Mutating a minibinder against a Kazal-like domain

The binder covers a surface of the target made of a short strand, one side of a helix and a loop rich in proline and aromatic residues. The target is a Kazal-like domain-containing protein from Euteleosteomorpha, and the binder is a minibinder of 92 residues.

Target sequence: MPGKPTFFLLLIISCLSNVQGANFKKPACYNYQQPGCPFHFEPVCGSNGVTYTNECVLCDTVRETRKKILIVKHGPC

Starting binder: EDYRIRVRDGDVEIEIIRKGKFLTIIIDINGVRRSIRAPARFRGPMRFSYIYRDYNIRIDYYEDDYREYFEFYIRRNGEEREHRVDVERLSQ

A model of the two together, with the target as the first chain:
């Protein structure tokens, strides 16, 4: 679309330039297919604003809810 | 504000101890005891999960400027029981 993307494209670019930590990563849930998660604290911050006590817990939540949750950062939110 | 919470539901006992900046969560299922220690200060909710045999336990912890509470989900054999414990902020 070479036409007039000026206003909406600039708004999109502006929004993209304001996205901090745009390196959200997909959790490696294929590594957590066994029943149960380890009961230890290695927190990750989910894209839904929830701190998961470890990545396995985040992945368990993804399977249960069928909602896509990405990792914003390692550590608590 | 240190506190201790105990929830018992059949074979499951969950104890939460807040001491200073830390939470210790202890889950005892039929005498098999596991614990986790986590910092108590967060922005937004925190979820713990523990699965042992046919028990699936999830604990959601919420804290903000106005309230602090836990929601417990204890599932066994397709049945899920919920508990909510509000941390008493005693009148000051």
């Amino acid at each position: 679309m070479p036409g007039k993307p000026t206003f909406f494209l600039l708004l999109i670019i502006s929004c993209l330039s304001n996205v901090q930590g745009a390196n959200f990563k997909k959790p490696a849930c294929y590594n957590y297919q066994q029943p149960g998660c380890p009961f230890h604290f290695e927190p990750v911050c989910g894209s839904n604003g929830v701190t998961y006590t470890n990545e396995c817990v985040l992945c368990d939540t993804v399977r249960e809810t069928r909602k896509k949750i990405l990792i914003v950062k390692h550590g608590p939110c | 504000e240190d506190y201790r919470i105990r929830v018992r539901d059949g074979d499951v006992e969950i104890e939460i101890i807040r001491k200073g900046k830390f939470l210790t969560i202890i889950i005892d299922i039929n005498g098999v005891r596991r614990s986790i220690r986590a910092p108590a200060r967060f922005r937004g909710p925190m979820r713990f999960s523990y699965i042992y045999r046919d028990y699936n336990i999830r604990i959601d912890y919420y804290e903000d400027d106005y309230r602090e509470y836990f929601e417990f989900y204890i599932r066994r054999n397709g049945e899920e029981r919920e508990h909510r414990v509000d941390v008493e902020r005693l009148s000051q």

All structures and binding effects here are computed, with nothing measured, so any of them may be mistaken.

In the starting complex, the binder's fifth strand runs along the target's strand, with binder P45 and R47 making backbone hydrogen bonds to target T51 and T53. Target F39, H40 and F41, in the loop, meet side chains from the binder's third, fourth and fifth strands. The target's helix presents V57, T61 and E64, the last in a salt bridge with binder R58. Each trial makes a mutation in the binder and compares the result with the incumbent, the best design so far.

Trial 1 is M46E, and the predicted effect is negative. Binder M46, on the fifth strand, packs against target F41, T51 and T53, whereas the glutamate variant cannot be placed reliably on the target. A charge is probably costly against an aromatic ring and threonine methyl groups. M46 stays.

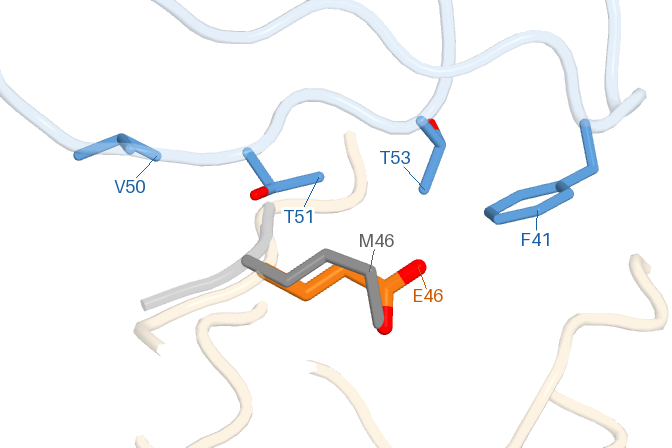
M46E beside target F41, T51 and T53, with the old side chain gray, the new one orange and the target's residues blue. These views use one predicted model apiece and draw its polar contacts as dashes; some don't hold up in repeat predictions, and the text doesn't count them.

Trial 2, I36V, leaves predicted binding about level. On the binder's fourth strand, isoleucine and valine both rest against target F39, H40 and F41. Both are branched and nonpolar, and the extra carbon of isoleucine seems dispensable. With nothing gained, the incumbent keeps I36.

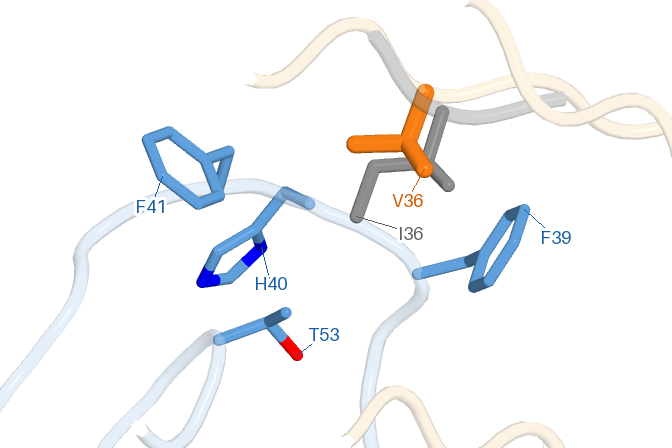
I36V with target F39, H40 and F41.

In trial 3, I36W is predicted to impair binding. The isoleucine's fit against target F39, H40 and F41 gives way to an uncertain binding mode. Since valine is tolerated, the likely difficulty is the bulk of the indole ring, and the mutation is dropped.

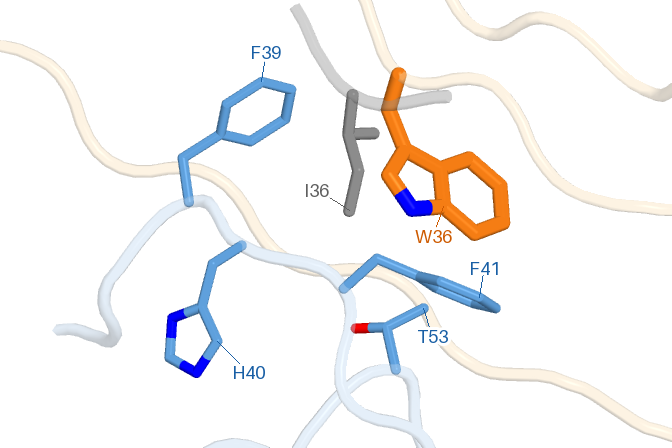
I36W next to target F39, H40 and F41.

Trial 4 makes S35T, with a negative predicted effect. Binder S35, also on the fourth strand, only grazes target F39, yet with threonine there is no dependable model of the complex. So faint a contact does not explain the result. Serine is retained.

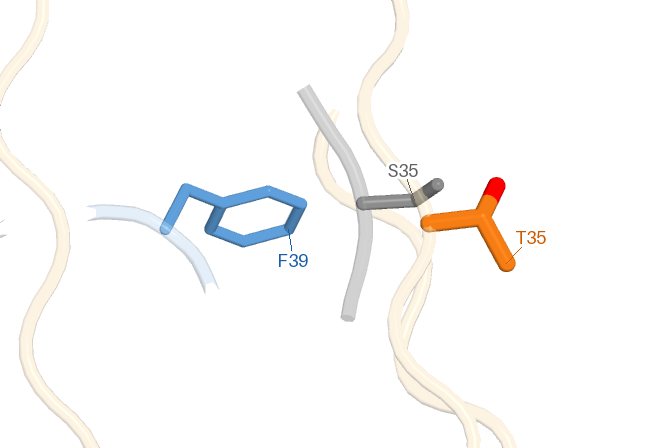
S35T and target F39.

A38I, in trial 5, is predicted to improve binding. This position on the binder's fourth strand lies against target F41 both before and after, and binder F48 now reaches target F39 as well. The larger nonpolar side chain plausibly covers more of the F41 ring and helps its neighbors settle against the loop. The A38I design becomes the incumbent.

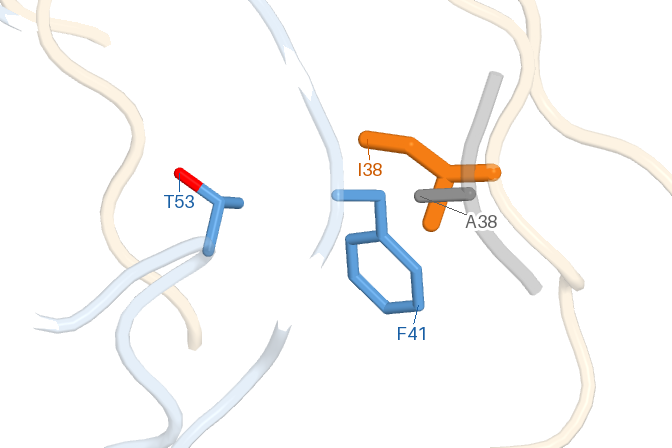
A38I with target F41 and T53.

For R47T in trial 6, the predicted effect is negative. Binder R47, on the fifth strand, pairs its backbone with target T51 and T53, lies along target Y52 and V57, and hydrogen bonds to target T61. Threonine keeps the pairing and the Y52 contact but loses V57, T61 and a further hydrogen bond to T53. Binder S49 gains a hydrogen bond to target D60, while binder R58 loses its salt bridge. Threonine appears too short to span from strand to helix, and R47 stays.

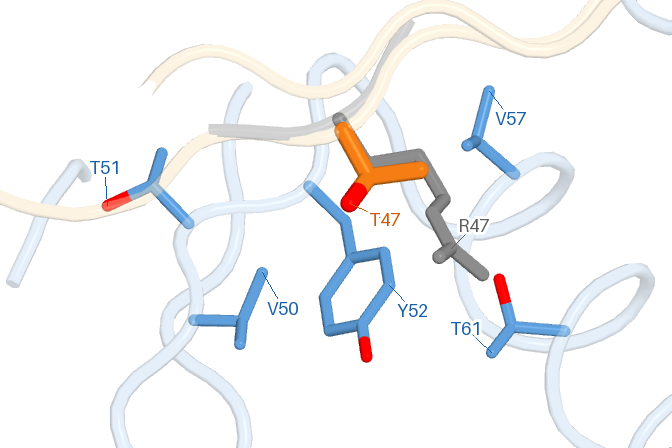
R47T among target T51, Y52, V57 and T61.

Trial 7 tests S49Y, which is predicted to impair binding. Binder S49, on the fifth strand, sits against V57 of the target's helix, and the tyrosine variant finds no well-defined position on the target. There may be too little room for a ring here. The incumbent is unchanged.

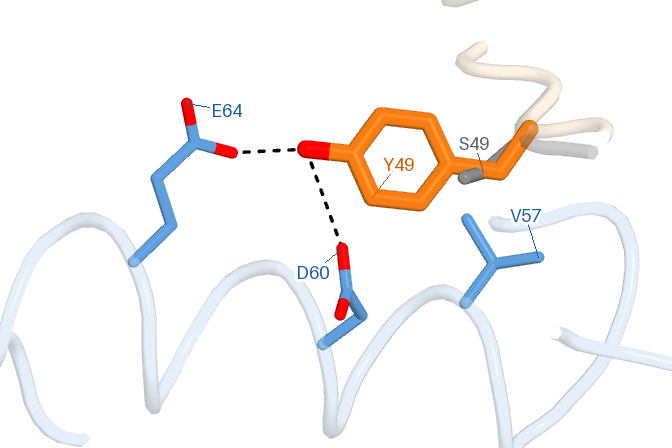
S49Y facing target V57, D60 and E64.

Trial 8 is R47M, and its predicted effect is negative. Methionine preserves the backbone pairing and touches target Y52 and T61. It loses the V57 contact, the hydrogen bond to T61 and the additional one to T53, and the salt bridge from binder R58 to target E64 also goes. Length alone seems insufficient without arginine's polar tip, so R47 is kept.

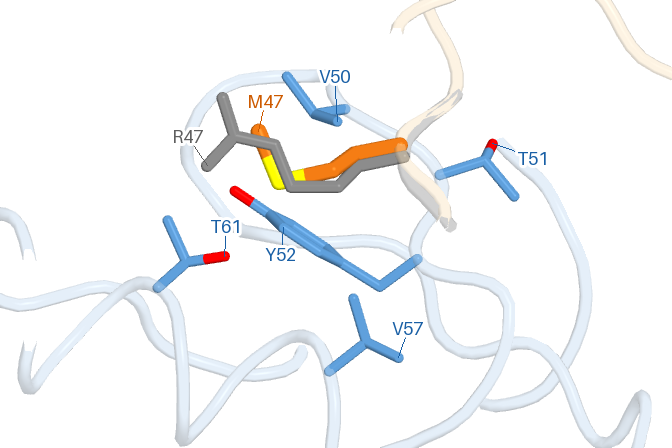
R47M with target Y52, V57 and T61.

I36Y, in trial 9, is predicted to impair binding. Where isoleucine nestles against target F39, H40 and F41, tyrosine leaves the binder's placement in doubt. Together with the tryptophan and valine results, this suggests a space sized for a compact aliphatic group. I36 remains.

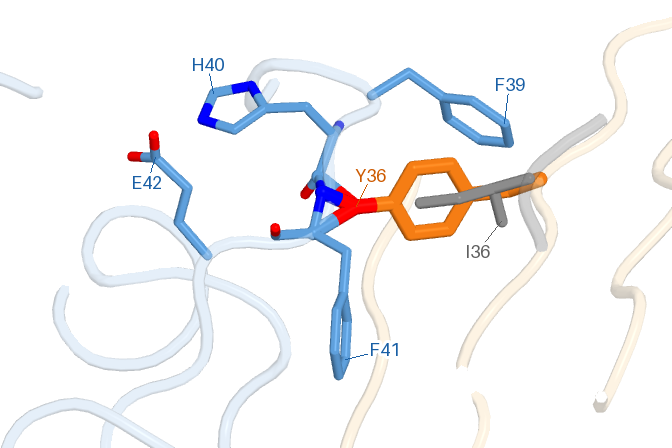
I36Y beside target F39, H40 and F41.

With R43A in trial 10, the predicted effect is essentially neutral. Binder R43, in the loop before the fifth strand, just brushes target T51 and C77, and alanine is similarly distant from these and from target G49. The arginine apparently contributes little at this edge of the site. The mutation is not carried forward.

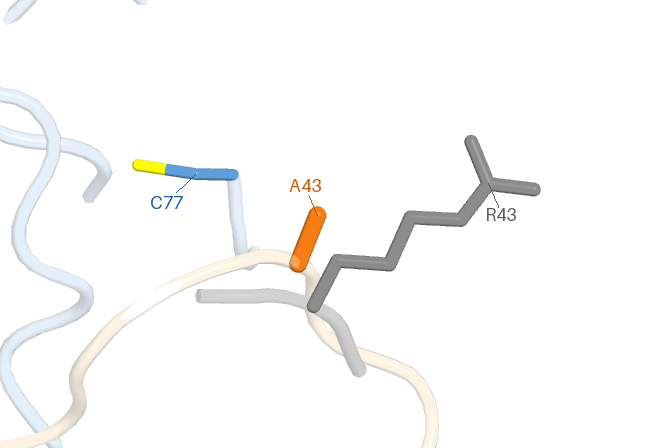
R43A near target C77.

Trial 11, I38R, has a strongly negative predicted effect. Isoleucine packs against target F41, and with arginine no trustworthy complex emerges. Although arginine can stack on aromatic rings, a long charged side chain seems ill suited to a spot that accepts alanine and favors isoleucine. I38 stays.

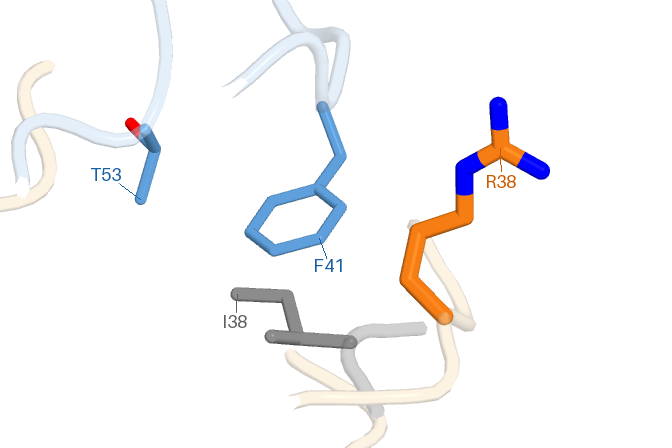
I38R with target F41 and T53.

In trial 12, Y50V is predicted to improve binding. At this position on the binder's fifth strand, valine keeps the contact that tyrosine makes with target F39, and binder I51 gains one with target P35. The smaller side chain may let the strand approach the loop more closely, and valine also favors strand geometry. The incumbent now carries A38I+Y50V.

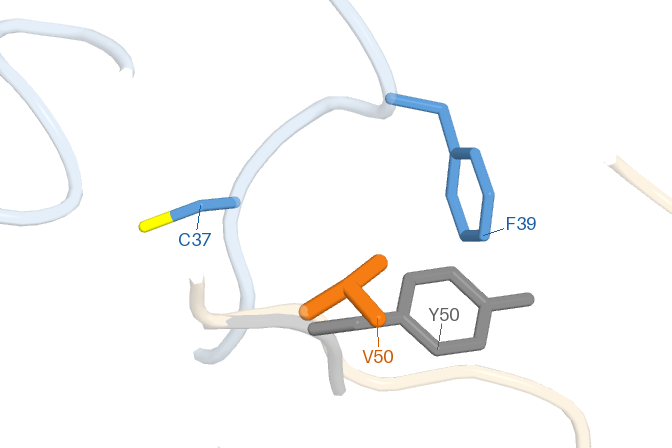
Y50V beside target C37 and F39.

Trial 13 applies R47T to this incumbent, and the predicted effect is strongly negative. The backbone pairing and the contact with target Y52 survive, but the links to target V57 and T61 are lost, and binder S49 also leaves V57. As before, the short side chain seems to loosen the hold on the helix. Arginine is retained.

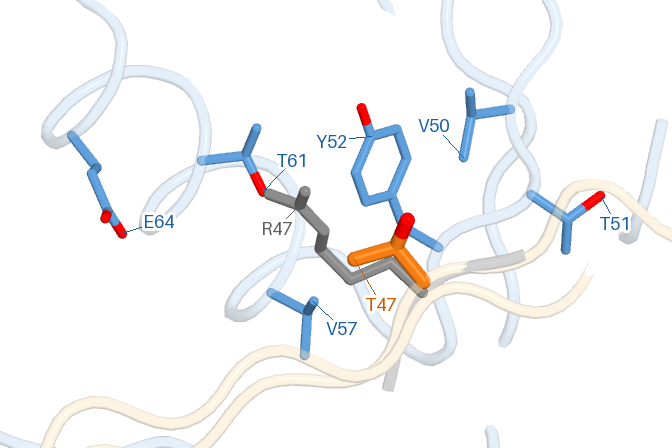
R47T with target Y52, V57, T61 and E64.

Trial 14 revisits M46E, which is predicted to impair binding severely. In this incumbent the methionine lies against target T51 and T53 and no longer touches F41, yet glutamate again yields no reliable placement. The likely cost is burying a carboxylate beside the paired strands, where it would have to shed water. M46 is kept.

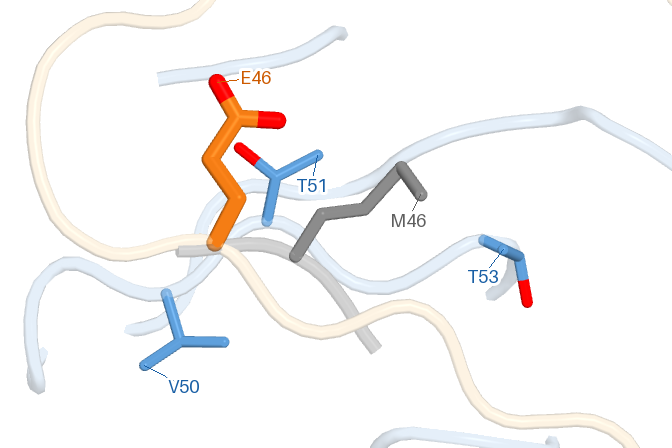
M46E against target V50, T51 and T53.

For R47L in trial 15, the predicted effect is strongly negative. Arginine bridges the target's strand and helix, while the leucine variant cannot be positioned with any certainty. Leucine lacks arginine's reach and, like methionine, has no tip to donate a hydrogen bond to target T61, which may account for the loss. The incumbent stands.

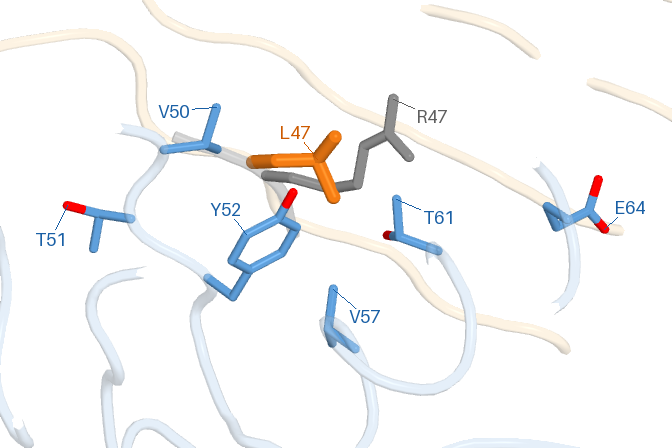
R47L among target Y52, V57, T61 and E64.

I51F, in trial 16, is predicted to improve binding. Binder I51, on the fifth strand, touches target P35 and G36. Phenylalanine gives up P35, stays on G36 and gains a backbone hydrogen bond with target C37. Binder V50 also picks up target P38, and binder Y52 meets target F39. A flat ring can lie close against glycine, which may draw the two backbones together. I51F joins the incumbent.

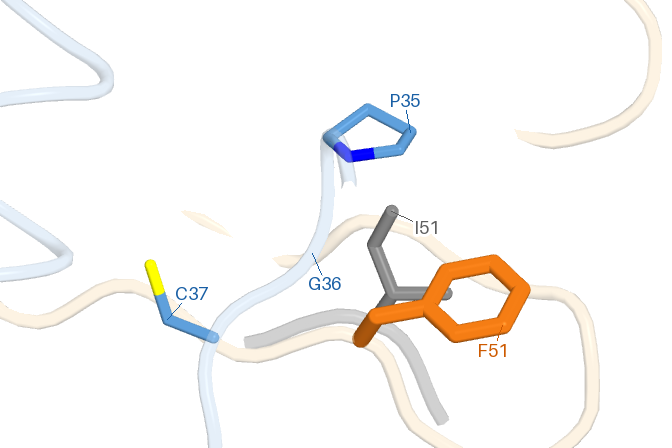
I51F along target P35, G36 and C37.

Trial 17 makes V50I, and the predicted effect is strongly negative. Binder V50 packs against target P38 and F39, but isoleucine holds only F39. The backbone bond from binder F51 to target C37 disappears, as does the contact between binder Y52 and target F39. One extra carbon seems enough to push the strand off the loop, consistent with valine's advantage over tyrosine. Valine stays.

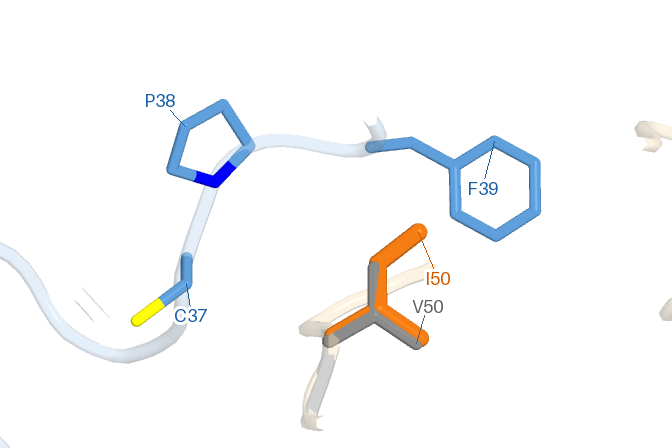
V50I with target C37, P38 and F39.

The best design overall is A38I+Y50V+I51F. It is predicted to bind far better than the starting design, and its interface is modelled with confidence.

Final binder: EDYRIRVRDGDVEIEIIRKGKFLTIIIDINGVRRSIRIPARFRGPMRFSVFYRDYNIRIDYYEDDYREYFEFYIRRNGEEREHRVDVERLSQ

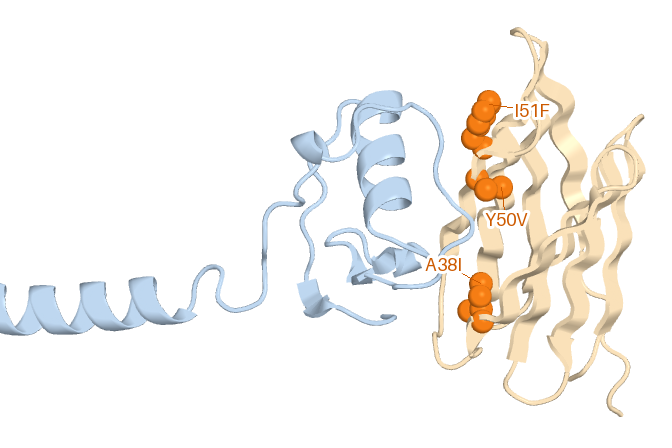
The whole final complex, with the target pale blue, the binder pale orange and the side chains that differ from the start as orange spheres.

The predictions favor a binder whose strand follows the target's backbone, bonding to target T51 and T53 through binder positions 45 and 47 and to target C37 through position 51. Arginine is preferred at binder position 47, where it lies along target Y52 and V57 and hydrogen bonds to target T61. Around the target's loop, the favored binder residues are nonpolar and closely sized: isoleucine or valine at 36 against F39, H40 and F41, isoleucine at 38 against F41, valine at 50 against P38 and F39, and phenylalanine at 51 over G36. Methionine at binder position 46 covers target T51 and T53, and the small serine at 49 fits against target V57.

The changes the predictions disfavor in the binder are glutamate at 46, arginine at 38, large rings at 36 or 49, side chains bigger than valine at 50, threonine at 35, and threonine, methionine or leucine in place of R47.